# Fitting a minibinder to an archaeal DUF3368 protein

A surface that mixes leucines with charged side chains poses a chemical problem: a binder must cover the hydrophobic patches without stripping water from nearby charges and leaving them unpaired. The largely helical site on this target, an archaeal DUF3368 domain-containing protein, was such a surface.

Target sequence: MIVLDTDFFSSFFKIVRLDLILDVTGEERLVIPETVYDELKRTSFFDEILLKMAFSEDEVSEERYILVKKVDLSICDNFIDLKEITSLGKGELGCIVLAKEHGAVILISDRHARQIARDKKLKAISIPTFLLRYKRERKISVEEVKGIIKDLREKDFYAFSKEVEEELLR

Starting minibinder, 67 residues: GRRGMSDADALADAKDAVLYVAGKRTLAHPDPDRARRAFEAFTAALRRATSISEIQQAFRDFLDRLR

Modelled complex:
């Protein structure tokens, strides 16, 4: 199971590369928690994303490949403390809880949220780490990475550090 | 994300997260009138909160009211 936070999802949606995530991971669907769904409702592109969403397992298809999952907060009581909750957004909180519940890998942009997830022994992956991993596995070519870097900069105003970009293009 | 975020943005995100958790607890509580009153007191305290510490205290008070 692959769970995306709002920022990671939005970045790949804007560059029209959500398909790449499915292709390199071999997953049939992307998963977002209900809290990420709530945050996406406020975006200018929500109506387009909604067409690709499934709200139950039986609705999942090639066309409806974004599964929205409810978050069970009953598992939070001994797992995530109030200090951590107040340092997260609700989308990030939902991702961490779903990952604990289902053993999912989290695709998540915010460094602080990733560190909390990792401290809880969850797998949390940033955009640079995602691209570098699948480039090294030869599932993404250096030319594709170059295009993705350009598209993220132009369409999402996302910029890599000079050091990270050099590594990605090596 | 929190990268490059102002203190006001971080405060708003924290309020949004605890509102989400408190709302879920309120809906699940076996005594709906008690839970509604606790949630109303919580949201009033949250509106006045100007720090993470105050947000955390408001949420602890909410949980205490639900016991």
């Amino acid at each position: 199971m692959i769970v995306l936070d709002t920022d990671f999802f939005s970045s790949f949606f804007k560059i029209v590369r959500l398909d790449l995530i499915l292709d390199v991971t071999g997953e049939e669907r992307l998963v977002i928690p209900e809290t990420v769904y709530d945050e996406l409702k406020r975006t200018s592109f929500f109506d387009e994303i909604l067409l690709k969403m499934a709200f139950s397992e039986d609705e999942v298809s090639e066309e409806r490949y974004i599964l929205v999952k409810k978050v069970d907060l009953s598992i939070c009581d001994n797992f995530i403390d109030l200090k951590e909750i107040t340092s997260l957004g609700k989308g990030e909180l939902g991702c961490i809880v779903l990952a604990k519940e289902h053993g999912a890998v989290i695709l998540i942009s915010d460094r602080h949220a990733r560190q909390i997830a990792r401290d809880k022994k969850l797998k949390a992956i940033s955009i640079p780490t995602f691209l570098l991993r699948y480039k090294r596995e030869r599932k993404i070519s250096v030319e594709e990475v170059k295009g993705i870097i350009k598209d993220l900069r132009e369409k999402d105003f996302y910029a890599f550090s000079k050091e990270v970009e050099e590594e990605l293009l090596r | 994300g929190r990268r490059g975020m102002s203190d006001a943005d971080a405060l708003a995100d924290a309020k949004d997260a605890v509102l989400y958790v408190a709302g879920k607890r309120t809906l699940a509580h076996p005594d709906p009138d008690r839970a509604r009153r606790a949630f109303e007191a919580f949201t009033a305290a949250l509106r006045r909160a100007t720090s993470i510490s105050e947000i955390q205290q408001a949420f602890r008070d909410f949980l205490d009211r639900l016991r």

All structures and changes in binding described here came from computation, not from experiment.

On the binder's helix 1, Ala14 rested against target Thr86, Asp16 against Lys90, and Tyr20 and Val21 against Leu73, while Lys24 and Arg25 formed salt bridges with target Glu34 and Asp77, respectively. On its helix 3, Gln56, Phe59 and Arg60 gathered around target Leu82. Each trial made one mutation in the current lead, the best design up to that point, and a mutation was carried forward only if it scored above that lead.

## Where helices 1 and 3 met the target

Trial 1 changed binder Ile55 to Leu and scored about level with the starting design. On helix 3, isoleucine had only grazed target Thr86, whereas leucine settled against it. Target Lys90 also gained a salt bridge from binder Asp16 and contact with Ala17. These additions brought no clear predicted benefit, so Ile55 stayed.

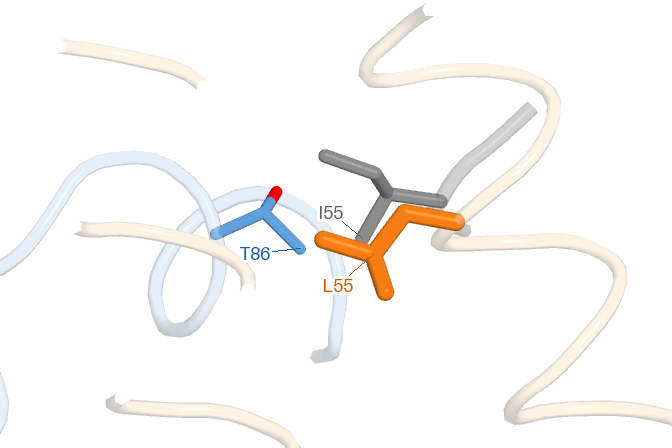
Ile55 to Leu beside target Thr86, with the old side chain in gray, the new one in orange and the target in blue. In every panel, a dashed line is a polar contact in that particular model; the discussion ignores those that don't recur across predictions.

In trial 2, binder Tyr20 to Ala scored far below the current lead. The helix 1 tyrosine had hydrogen-bonded to target Glu34 and lain against Thr35 and Leu73; with alanine, the binder could not be placed reliably. In this sequence, the ring and its hydroxyl probably helped anchor the helix.

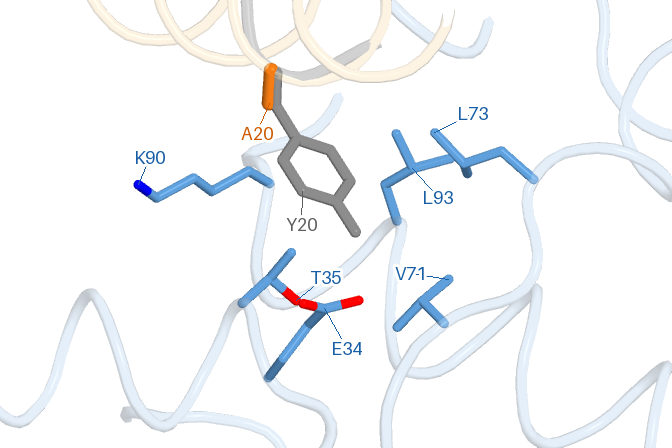
Tyr20 to Ala, laid onto the earlier pose, with target Glu34, Thr35, Leu73 and Lys90.

Trial 3, binder Ala17 to Phe, also scored far below the current lead. The alanine on helix 1 had lightly brushed target Ile85, Leu88, Gly89 and Lys90, and the variant gave no dependable complex. A phenyl ring likely needed more room than this spot offered.

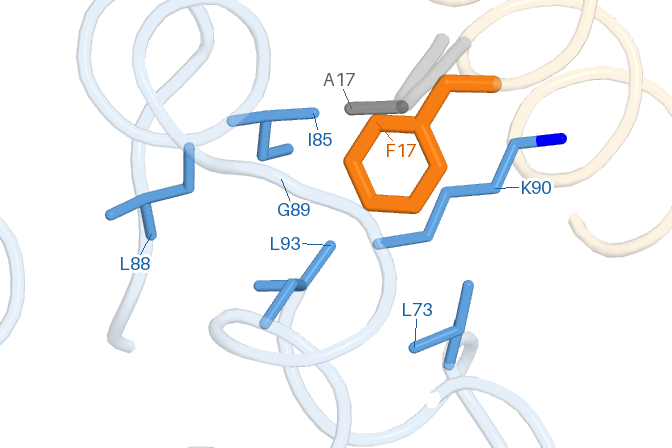
Ala17 to Phe among target residues including Ile85, Leu88, Gly89 and Lys90.

## The C-terminal end of helix 3

Binder Leu63 to Gln, in trial 4, scored far above the current lead and replaced it. Neither side chain made a lasting contact with the target, so the contacts did not explain the gain. A polar amide may have suited the local exposure to water, or altered how the binder's own helices sat together.

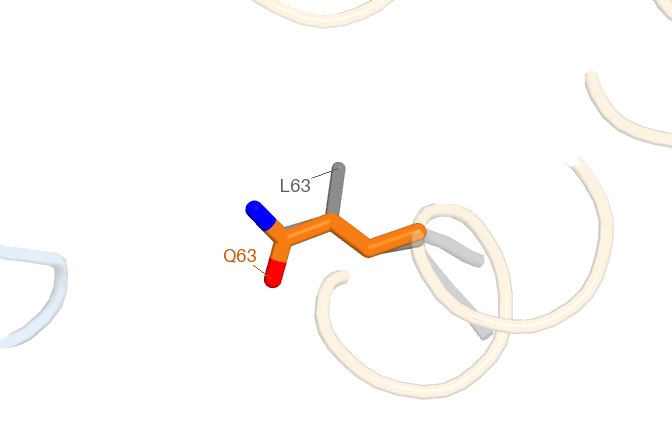
Leu63 to Gln, with no target residue near enough to be drawn.

## Around target Ser74, Asp77 and Thr86

Trial 5 repeated binder Tyr20 to Ala, now alongside Gln63, and scored above the current lead. Ala20 was carried forward. Tyrosine's contacts with target Glu34, Thr35, Leu73 and Lys90 gave way to alanine resting on Ser74, and the binder shifted. Binder Asp13 now lay against target Lys90 and hydrogen-bonded to its backbone, though it also approached the like charge of Glu39.

The shift cost the salt bridges from binder Asp16 to target Arg42 and from binder Lys24 to target Glu34, along with binder Val21's contact with Leu73. Gln63 was the only difference from trial 2, and it apparently made an arrangement without the ring workable. A mutation's effect could thus reverse with a change elsewhere in the binder.

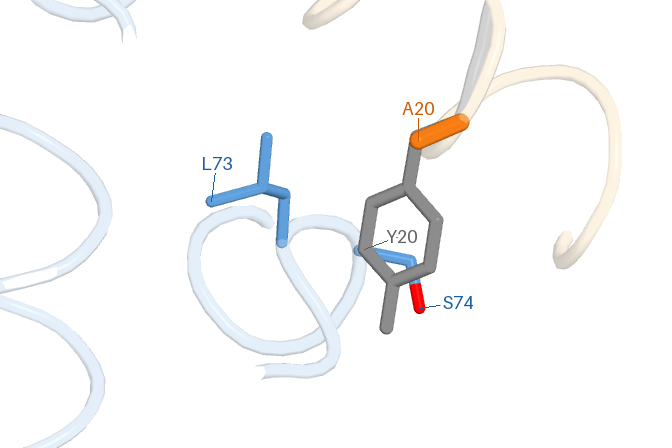
Tyr20 to Ala near target Leu73 and Ser74, with the old binder laid onto the new pose.

With binder Ile52 to Trp, trial 6 scored far below the current lead. This helix 3 isoleucine had only just reached target Thr86, yet tryptophan left the binder without a credible placement. The bulky indole may have crowded the target or disturbed the binder's own packing.

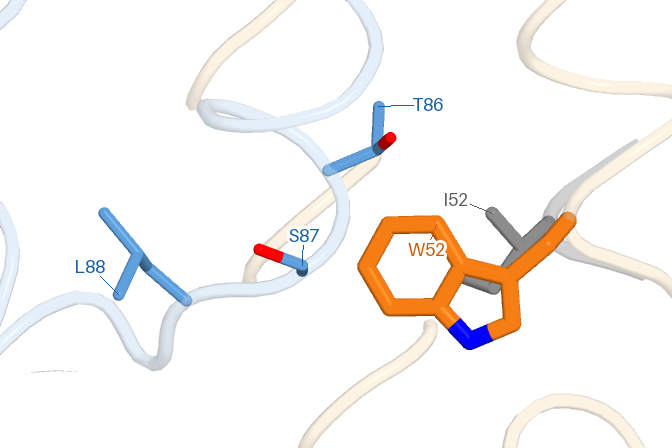
Ile52 to Trp, overlaid on the earlier pose, with target Thr86, Ser87 and Leu88.

Trial 7 took binder Arg25 to His and scored below the current lead. The salt bridge from helix 1 to target Asp77 became a hydrogen bond. Binder Arg3 gained a hydrogen bond to the backbone of target Asp156, and binder Ala20 and Val21 met Leu73 and Ser74, respectively. These contacts seemingly could not compensate for a shorter, mostly neutral side chain facing the acid.

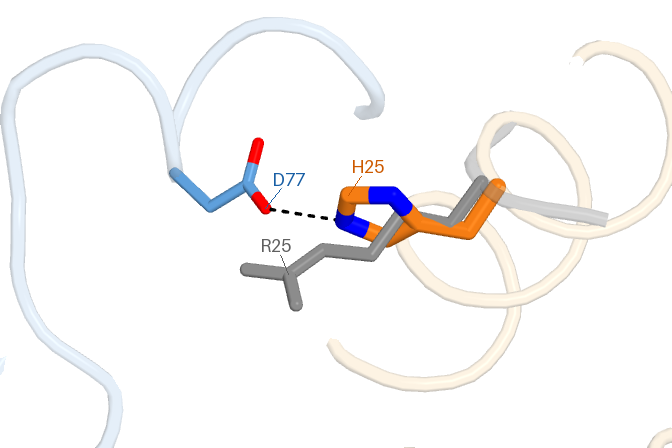
Arg25 to His opposite target Asp77.

Binder Val21 to Ile scored about the same as the current lead in trial 8 and was not kept. Valine on helix 1 had touched target Asp77, and isoleucine's extra carbon extended the contact to Cys76 and Ile85. There was evidently room for it, but little predicted reward.

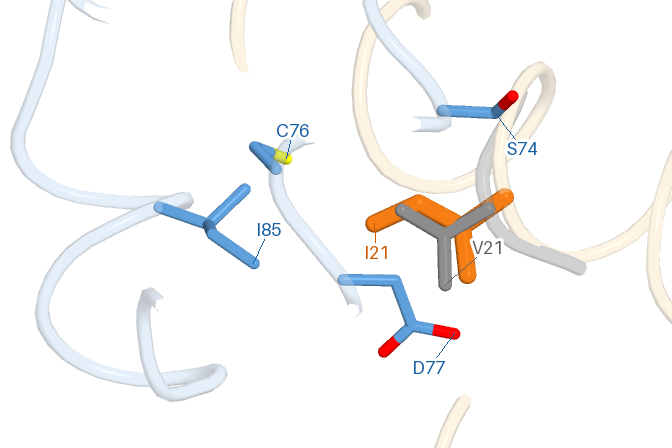
Val21 to Ile with target Ser74, Cys76, Asp77 and Ile85.

In trial 9, binder Ala20 to Glu scored far below the current lead. Alanine had sat against target Ser74; with glutamate, no reliable complex emerged. Size alone was an incomplete explanation, since tyrosine had fitted here before the shift. The shifted arrangement may have left less space, and a carboxylate may have been unwelcome near target Asp72.

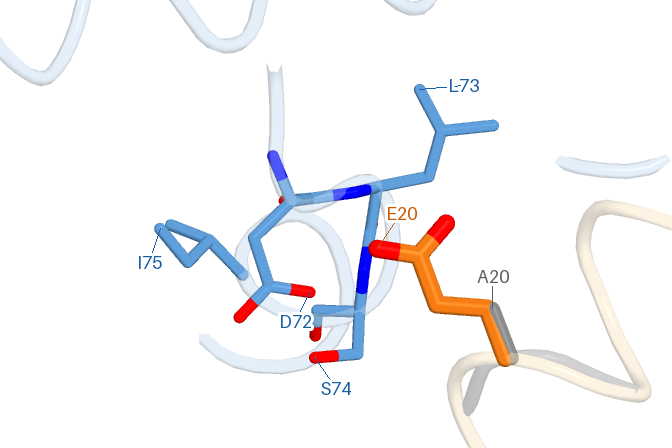
Ala20 to Glu, laid onto the earlier pose, with target Asp72, Leu73, Ser74 and Ile75.

Trial 10, binder Gln56 to Val, scored far below the current lead. From helix 3, glutamine had contacted target Leu82 and Thr86 and hydrogen-bonded to the threonine. The variant's position on the target was uncertain. Valine is shorter, has no polar group and is less suited to a helix, and any of these could have mattered.

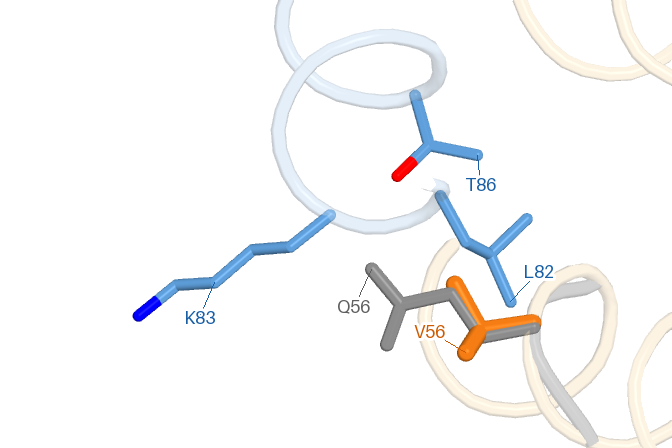
Gln56 to Val, superimposed on the earlier pose, with target Leu82, Lys83 and Thr86.

Changing binder Arg25 to Met in trial 11 gave a design that scored far below the current lead. Without the salt bridge to target Asp77, no convincing placement was found. Methionine kept much of arginine's length but none of its charge. Together with histidine's milder loss, this suggested that the aspartate needed a polar partner, preferably a positive one.

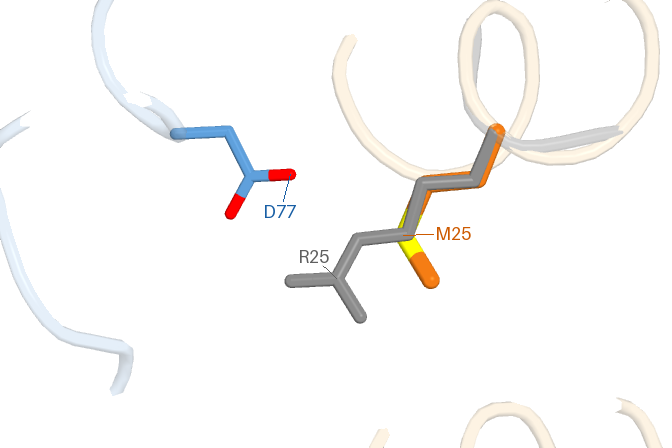
Arg25 to Met, laid onto the earlier pose, beside target Asp77.

## Helix 1 opposite target Thr86 to Lys90

Trial 12 changed binder Asp16 to Tyr and scored above the current lead, so Tyr16 was carried forward. Aspartate had lain against target Lys90 and formed a salt bridge with it. Tyrosine gave up the bridge but kept the contact and also reached Leu73. An aromatic ring covering leucine and the lysine's hydrocarbon stem was plausibly worth more than an ion pair competing with water.

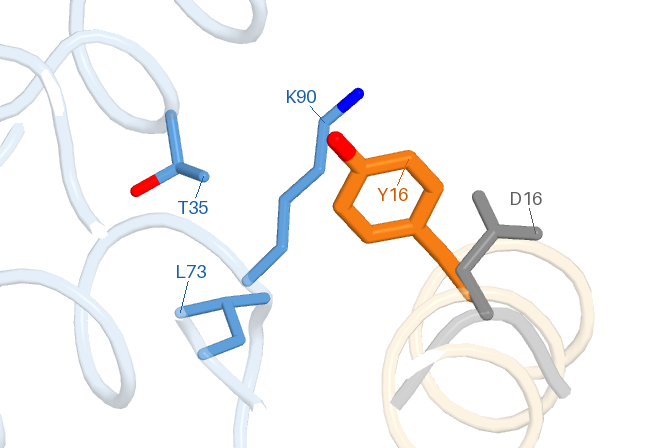
Asp16 to Tyr with target Thr35, Leu73 and Lys90.

Binder Asp13 to Asn, in trial 13, scored far below the current lead. Aspartate had touched target Gly89 and Lys90 and hydrogen-bonded to the Lys90 backbone, despite the nearby negative charge of Glu39. Asparagine removed that apparent repulsion, yet yielded no trustworthy complex. The carboxylate may have been the much better acceptor for the backbone hydrogen bond.

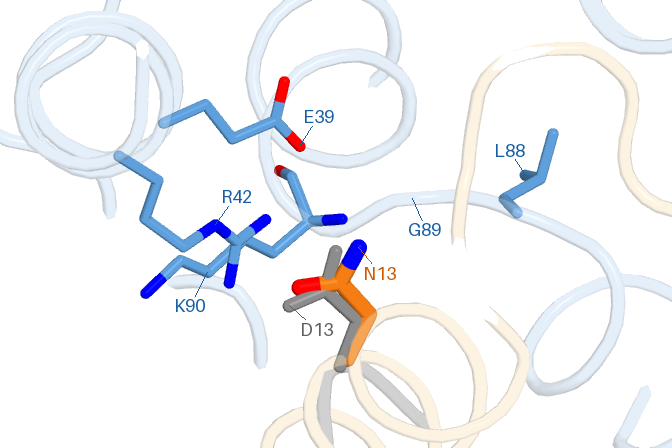
Asp13 to Asn, overlaid on the earlier pose, with target Glu39, Arg42, Gly89 and Lys90.

In trial 14, binder Ala14 to Asp scored far below the current lead. Alanine had rested on target Thr86. The variant bound in a different modelled pose, where aspartate touched and hydrogen-bonded to target Tyr37 and formed a salt bridge with Lys41. The original spot probably could not accommodate a carboxylate, and attractive contacts elsewhere were no substitute.

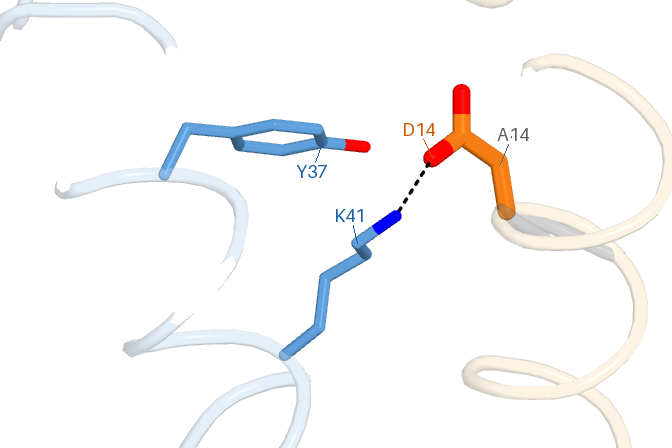
Ala14 to Asp near target Tyr37 and Lys41, with the old binder laid onto the new pose.

Trial 15, binder Ala14 to Leu, likewise scored far below the current lead. With a larger hydrophobic group in place of the methyl against target Thr86, the binder found no well-defined position. Since charged and nonpolar replacements both fared badly, limited space was the simplest inference.

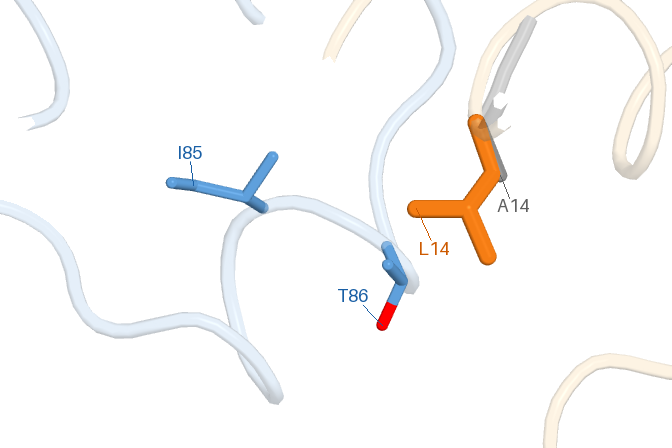
Ala14 to Leu, laid onto the earlier pose, with target Ile85 and Thr86.

## Helix 3 opposite target Leu82

Binder Phe59 to Pro scored far below the current lead in trial 16. The phenyl ring had leaned on target Leu82, and the proline variant could not be positioned with confidence. Proline removed both that ring and a backbone hydrogen-bond donor, so lost packing and a distorted helix were both possible causes.

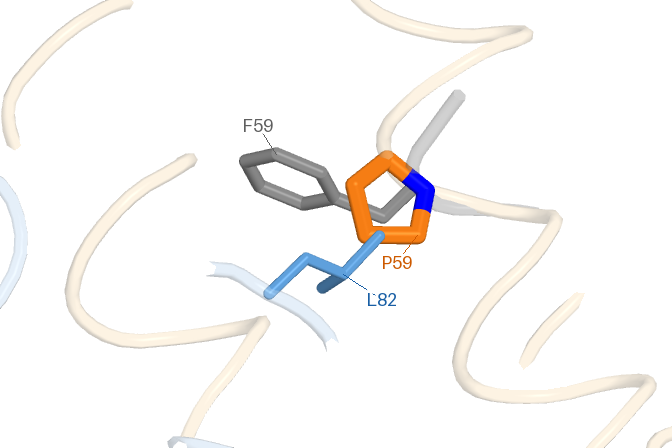
Phe59 to Pro, superimposed on the earlier pose, beside target Leu82.

## The interface as a whole

The best design overall came from trial 12. It combined Leu63 to Gln, Tyr20 to Ala and Asp16 to Tyr, and scored far above the start. Its confidently predicted interface also included a salt bridge from binder Arg3 to target Asp156, and binder Lys24 resting on target Ser74.

Final sequence: GRRGMSDADALADAKYAVLAVAGKRTLAHPDPDRARRAFEAFTAALRRATSISEIQQAFRDFQDRLR

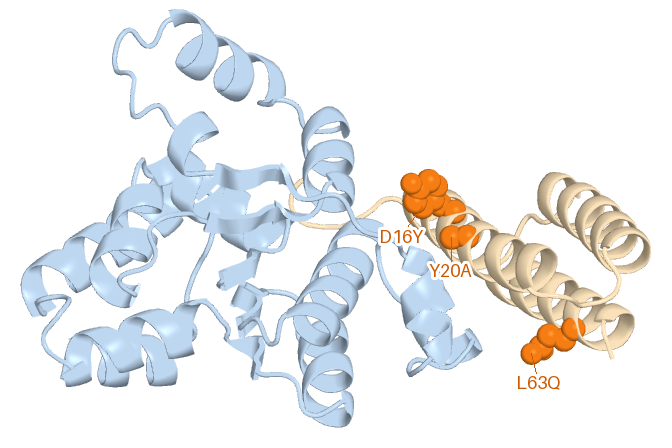
The whole final complex, with the target in pale blue, the binder in pale orange and side chains that differ from the start as orange spheres.

On the binder's helix 1, the predictions favored aspartate at 13 for the target's Lys90 backbone, tyrosine at 16 across Leu73 and Lys90, and a long, positive arginine at 25 for Asp77. Between these they favored small alanines at 14, 17 and 20, the last only with Gln63 present. On helix 3, they favored a hydrogen-bonding glutamine at 56 for target Thr86, a phenyl ring at 59 for Leu82, and glutamine over leucine at 63, outside the contact surface.

Modest hydrophobic swaps at binder positions 21 and 55 made little difference. The predictions argued against bulk at 14, 17 or 52, acids at 14 or 20, neutral replacements at 13 or 25, valine at 56 and proline at 59.